The target is a polymer-forming protein from Celeribacter: MINLRRVMDEDRVFSESGSYDGLIARDAVVQEGVELRLQGVVGGNLVVKRGALVYLDATVGGAIRNEGGRILPVRVLEAPFLESA

The starting antibody Fv, numbered sequentially along each chain: VH: DVQLQESGPSLVKPSQTLSLTCSVTGDPPDYQVWSWIRKFPGNRLEYMGYVYDEEYIYYNPSLKSRISITRDTSKNQYYLDLNSVTTEDTATYYCANSQGDYWGQGTLVTVSA VL: DIVLTQSPATLSVTPGNSVSLSCRASQSVSLKLHWYQQKSHESPRLLIKAVFLRASGIPSRFSGSGSGTDFTLSINSVETEDFGMYFCQQTEYYPWTFGGGTKLEIK

All structures and outcomes here are computed rather than measured, and real binding may differ.

VH Tyr31 touches target Leu56, Ile64, Ile71 and Leu72, and VH Gln99 touches target Ile64. What does VH Tyr31Phe + VH Gln99Asn do?

Prediction: The variant underperforms in silico, so the starting design remains the reference. Phenylalanine keeps the ring's contacts and adds target Pro73, while the shorter asparagine scarcely reaches Ile64. Either the missing hydroxyl or the reduced reach could be responsible.

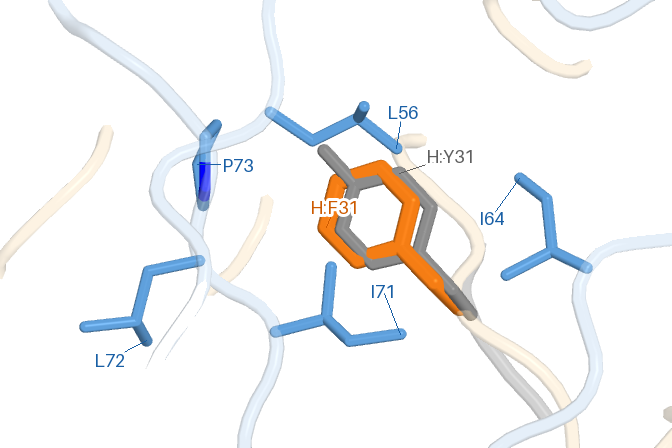
VH Tyr31Phe, old side chain gray and new orange, with target Leu56, Ile64 and Ile71 to Pro73 in blue. Here and below, any dashes link polar atoms that lie close in one sampled model; the text follows the consensus of the predictions, so the two can differ.

VL Glu92 hydrogen-bonds to the backbone of target Met1. How does VL Glu92Arg fare?

Prediction: It is predicted to boost binding and becomes the reference. Arginine forms a salt bridge with target Asp21, which probably explains the preference for positive charge. The pose also shifts, bringing VH Val33 and VH Tyr50 against target Pro73.

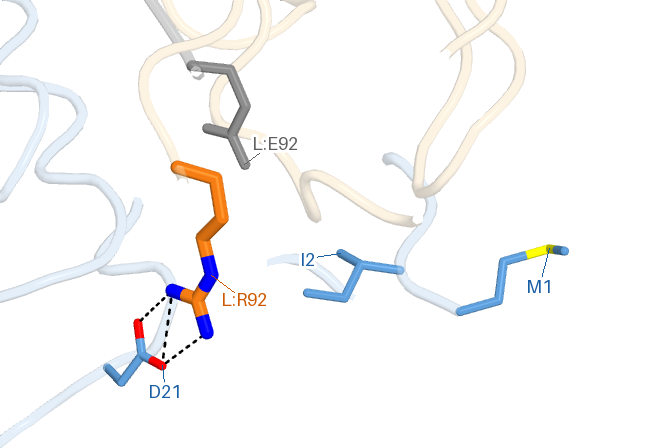
VL Glu92Arg with target Met1, Ile2 and Asp21.

VL Lys32 contacts target Gly40, Ala58, Thr59 and the Asp57 backbone, while VL Tyr94 rests against target Val76. What follows from VL Lys32Arg + VL Tyr94Arg?

Prediction: This is a predicted gain, and both mutations carry forward. VL Arg32 hydrogen-bonds to target Thr59, and VL Arg94 pairs with target Asp57 while still touching Val76. The added salt bridge is a plausible cause, though neither mutation is tested alone.

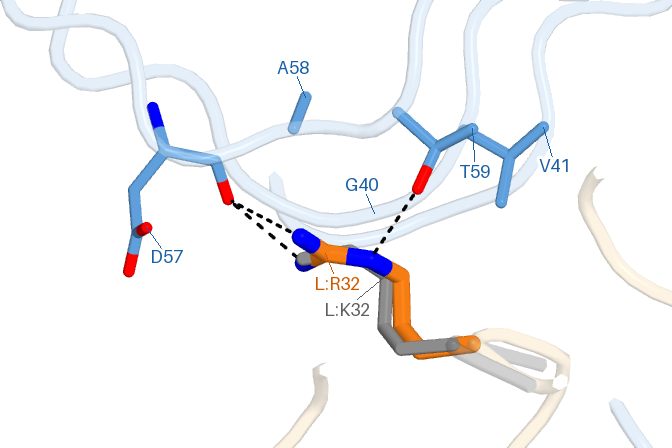
VL Lys32Arg with target Gly40, Val41 and Asp57 to Thr59.

VH Tyr31, Tyr52 and Tyr56 all meet target Leu72 and Pro73. What happens with VH Tyr31Asn + VH Tyr52Thr + VH Tyr56Phe?

Prediction: The combination is predicted to destabilize the complex severely and is dropped. No reliable pose emerges. Replacing two rings with small polar groups probably uncovers this hydrophobic patch, but the individual effects are unresolved.

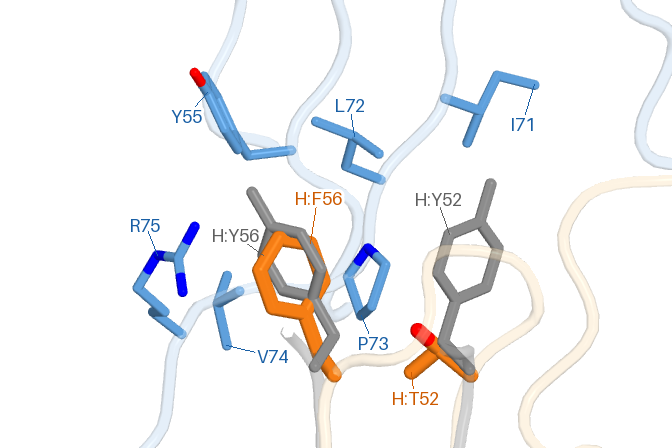
VH Tyr56Phe and VH Tyr52Thr overlaid on the reference pose, with target Tyr55 and Ile71 to Arg75.

VL Ala50 lies against target Val41 and Thr59. What is the effect of VL Ala50Tyr?

Prediction: A large predicted loss leaves alanine in place. The antibody cannot be positioned with confidence, suggesting that a space suited to a methyl group cannot hold a ring.

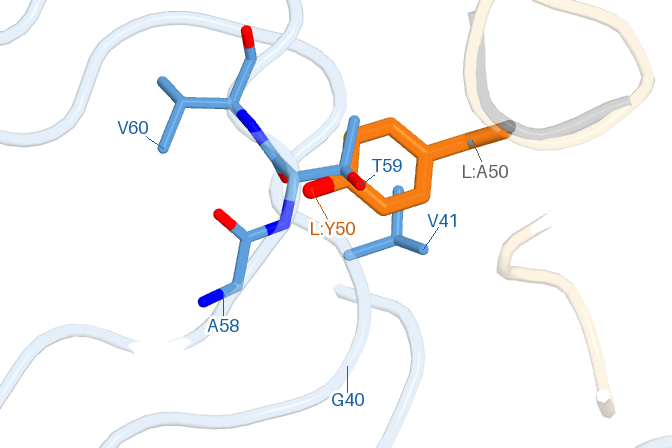
VL Ala50Tyr overlaid on the reference pose, with target Gly40, Val41 and Ala58 to Val60.

Framework residue VL Lys49 touches target Thr59 and hydrogen-bonds to the Val60 backbone, while VL Arg92 pairs with target Asp21. How does VL Lys49Gln + VL Arg92Tyr compare?

Prediction: It underperforms badly in silico and is discarded. Its placement is uncertain. Two positive charges disappear, including the partner of Asp21, and either loss could matter.

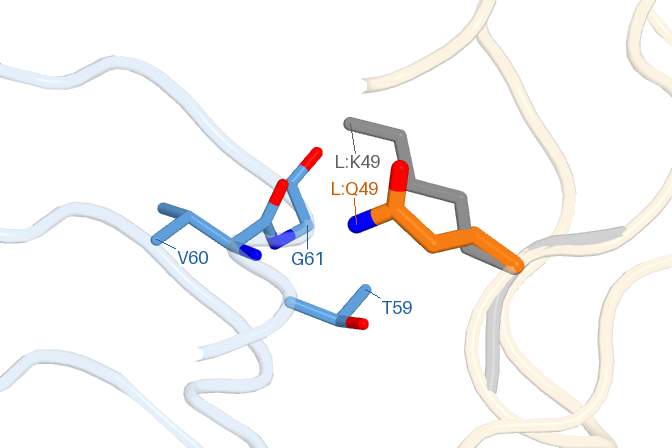
VL Lys49Gln overlaid on the reference pose, with target Thr59, Val60 and Gly61.

Neither VH Pro29 nor VL Tyr93 contacts the target consistently. What comes of VH Pro29Asp + VL Tyr93Glu?

Prediction: The pair is predicted to be neutral, and the reference stands. VH Asp29 reaches target Ala63 and hydrogen-bonds to the Ile64 backbone, to no evident advantage. VL Glu93 finds no lasting partner.

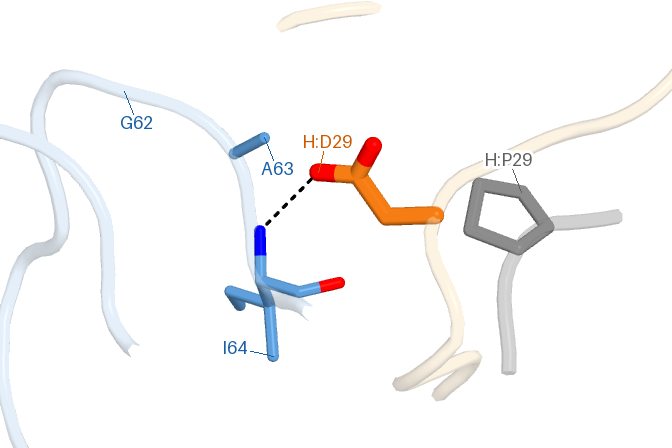
VH Pro29Asp with target Gly62, Ala63 and Ile64.

VH Glu55 makes a salt bridge and a backbone hydrogen bond with target Arg75, whereas VL Ser30 has no regular contact. What does VH Glu55Trp + VL Ser30Gln do?

Prediction: It roughly matches the reference in silico and is not kept. The backbone bond survives, VL Gln30 grazes target Asp21, and VH Gln99 meets target Ile64. The lost salt bridge appears dispensable.

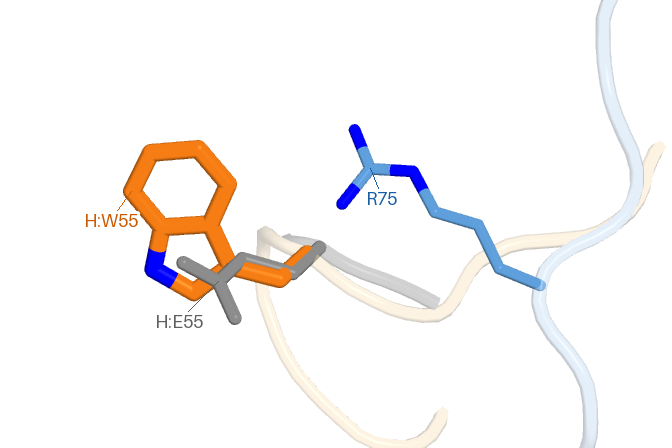
VH Glu55Trp beside target Arg75.

What if VL Ala50Lys places a flexible, charged side chain where alanine meets target Val41 and Thr59?

Prediction: The mutation is predicted to diminish binding sharply and is rejected. As with tyrosine, no dependable pose is found. Two such different replacements faring alike points to limited room.

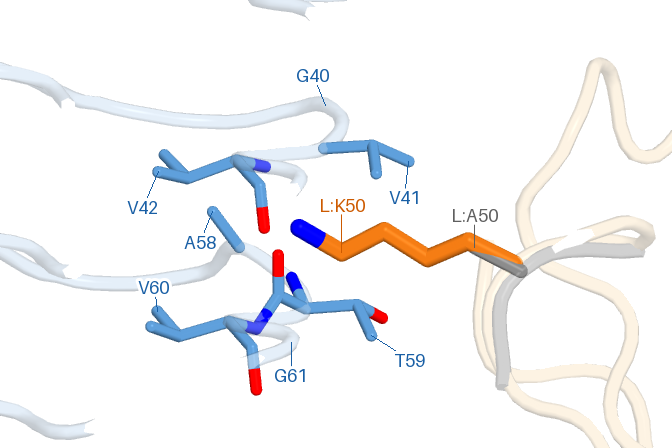
VL Ala50Lys overlaid on the reference pose, with target Gly40 to Val42 and Ala58 to Gly61.

VL Leu31 touches target Leu23 in the reference. How does VL Leu31Gly fare?

Prediction: Predicted binding is about unchanged, and leucine stays. Glycine only brushes target Val41, so the Leu23 contact seems to contribute little.

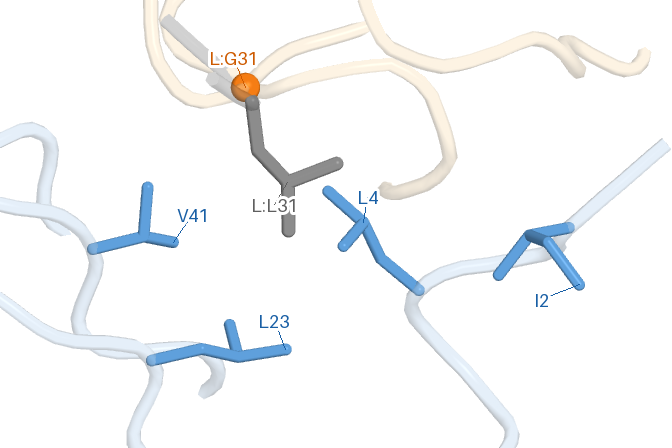
VL Leu31Gly with target Ile2, Leu4, Leu23 and Val41.

VH Tyr52 covers target Leu72 and Pro73 and hydrogen-bonds to the Ile71 backbone, while VL Ser30 lacks a partner. What follows from VH Tyr52Lys + VL Ser30Lys?

Prediction: The pair is predicted to be strongly deleterious and is dropped. The complex cannot be modelled reliably. A charge against the hydrophobic patch is a likely cause, although the two lysines are not tested separately.

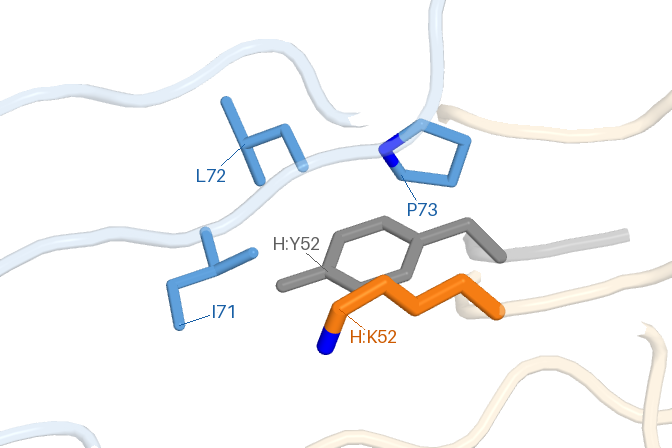
VH Tyr52Lys with target Ile71, Leu72 and Pro73.

VH Tyr56 lies along target Leu72, Pro73, Val74 and Arg75. What happens with VH Tyr56Val?

Prediction: The predicted loss is large, so tyrosine is retained. Valine reaches only Pro73. Hydrophobicity alone seems insufficient without a broad ring to span this stretch.

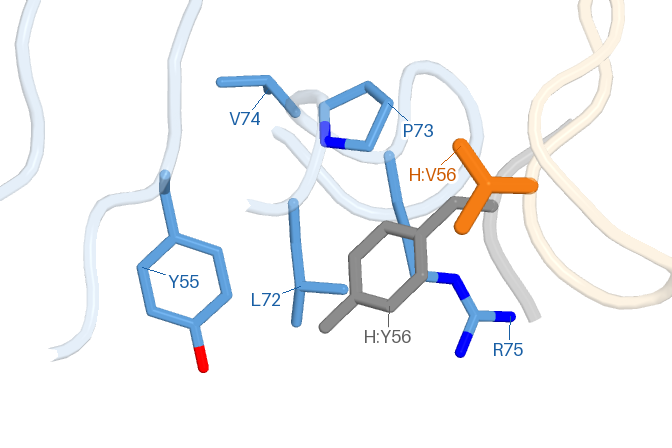
VH Tyr56Val with target Tyr55 and Leu72 to Arg75.

VL Arg94 pairs with target Asp57 and touches Val76. What is the effect of VL Arg94Ser?

Prediction: Serine underperforms in silico and is not adopted. It keeps Val76 and gains a backbone hydrogen bond with target Leu77 in a shifted pose. Although VL Arg32 now pairs with Asp57, the rearrangement apparently fails to repay the lost charge and contacts.

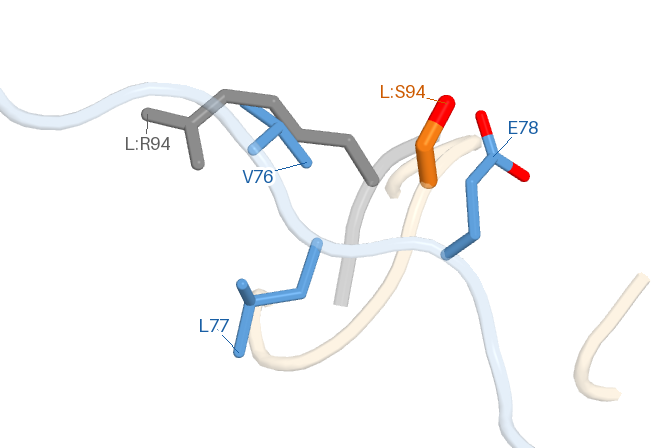
VL Arg94Ser, with the reference overlaid on the new pose, beside target Val76, Leu77 and Glu78.

VH Tyr52 meets target Ile71 to Pro73, VL Ser30 is unpartnered, and VL Arg94 engages target Asp57 and Val76. How does VH Tyr52Ala + VL Ser30Lys + VL Arg94Lys compare?

Prediction: It ties in silico, leaving the reference unchanged. VH Ala52 retains only Pro73. VL Lys30 pairs with target Asp21, and VL Lys94 trades Asp57 for a hydrogen bond to the target's Val74 backbone. Gains may offset losses. The result also suggests that VH Lys52, rather than VL Lys30, drove the earlier setback.

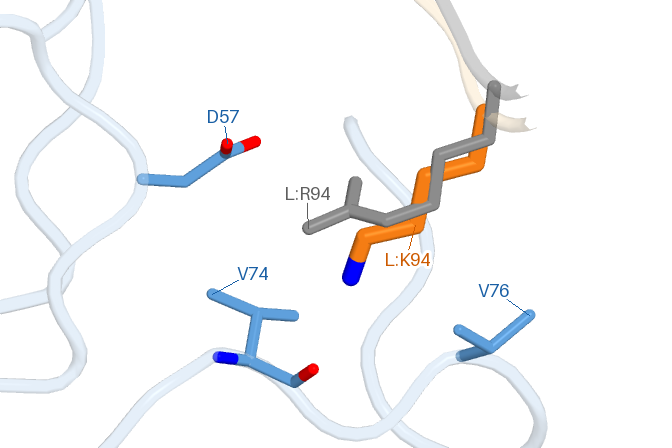
VL Arg94Lys with target Asp57, Val74 and Val76.

VH Tyr56 spans target Leu72 to Arg75, and VL Leu31 touches target Leu23. What comes of VH Tyr56Thr + VL Leu31Ser?

Prediction: The variant is predicted to diminish binding greatly and is discarded. Threonine holds only Pro73, and serine skims target Val41. Since glycine is tolerated at VL position 31, the missing ring is the likelier cause.

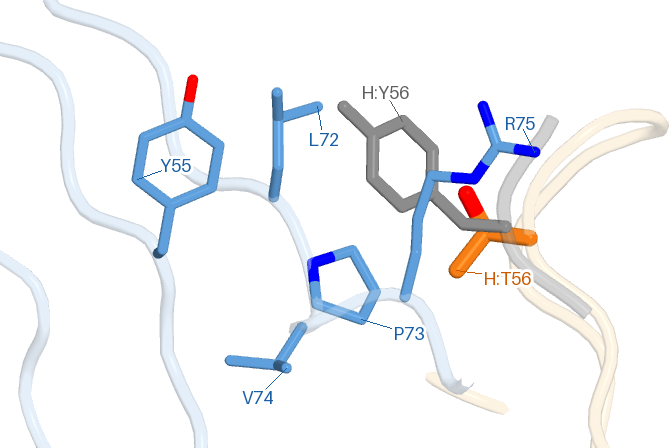
VH Tyr56Thr with target Tyr55 and Leu72 to Arg75.

VH Asp30 has no consistent contact, VH Tyr31 nestles among target Leu56, Ile64 and Ile71 to Pro73, and VL Arg94 pairs with target Asp57. What does VH Asp30Ser + VH Tyr31Met + VL Arg94Val do?

Prediction: It is predicted to destabilize the complex markedly, and the reference stands. With no trustworthy pose, one can only suspect the combined removal of a well-surrounded ring and a positive charge.

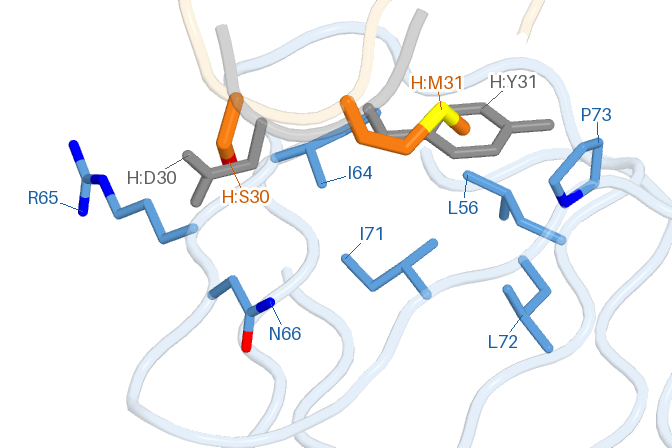
VH Tyr31Met and VH Asp30Ser with target Leu56, Ile64 to Asn66 and Ile71 to Pro73.

VH Pro29 and VL Ala55 lack lasting contacts, while VL Arg32 hydrogen-bonds to target Thr59 and the Asp57 backbone. How does VH Pro29Asp + VL Arg32Lys + VL Ala55Val fare?

Prediction: It outperforms the reference in silico and replaces it. The restored VL Lys32 keeps the backbone bond and touches target Gly40 and Thr59. VH Asp29 grazes target Ile64, neighbouring VH Asp30 gains target Arg65, and VL Val55 remains unpartnered. These contacts do not clearly explain the gain.

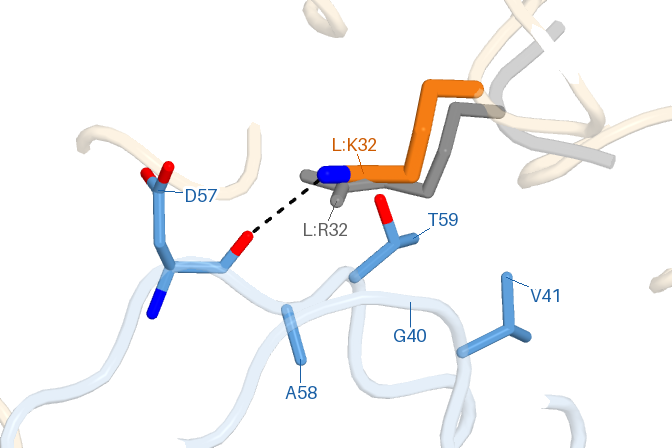
VL Arg32Lys with target Gly40, Val41 and Asp57 to Thr59.

The best design, which far outperforms the start in silico, carries VH Pro29Asp + VL Ala55Val + VL Glu92Arg + VL Tyr94Arg: VH: DVQLQESGPSLVKPSQTLSLTCSVTGDPDDYQVWSWIRKFPGNRLEYMGYVYDEEYIYYNPSLKSRISITRDTSKNQYYLDLNSVTTEDTATYYCANSQGDYWGQGTLVTVSA VL: DIVLTQSPATLSVTPGNSVSLSCRASQSVSLKLHWYQQKSHESPRLLIKAVFLRVSGIPSRFSGSGSGTDFTLSINSVETEDFGMYFCQQTRYRPWTFGGGTKLEIK

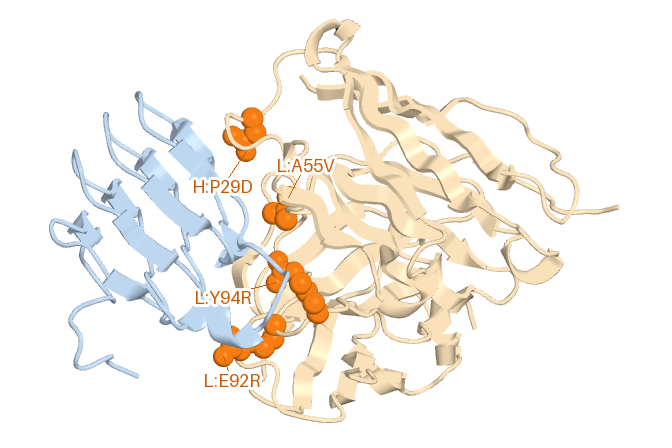
The final complex, target pale blue and antibody pale orange, with side chains that differ from the start as orange spheres.

The predictions favor aromatic rings over the target's hydrophobic surface and positive charges beside its aspartates. VH Tyr56 along target Leu72 to Arg75 is the clearest aromatic requirement. VH Tyr31 against target Leu56, Ile64 and Ile71 probably matters too, although it is changed only in combinations. Arginines at VL positions 92 and 94 suit target Asp21 and Asp57. Around target Thr59, the favored arrangement keeps VL Ala50 small, with VL Lys32 and VL Lys49 bonding to the target backbone.

VH Glu55, VL Ser30 and VL Leu31 appear more tolerant of change. The predictions argue against bulk at VL position 50, small side chains at VH position 56, serine at VL position 94 and, probably, lysine at VH position 52.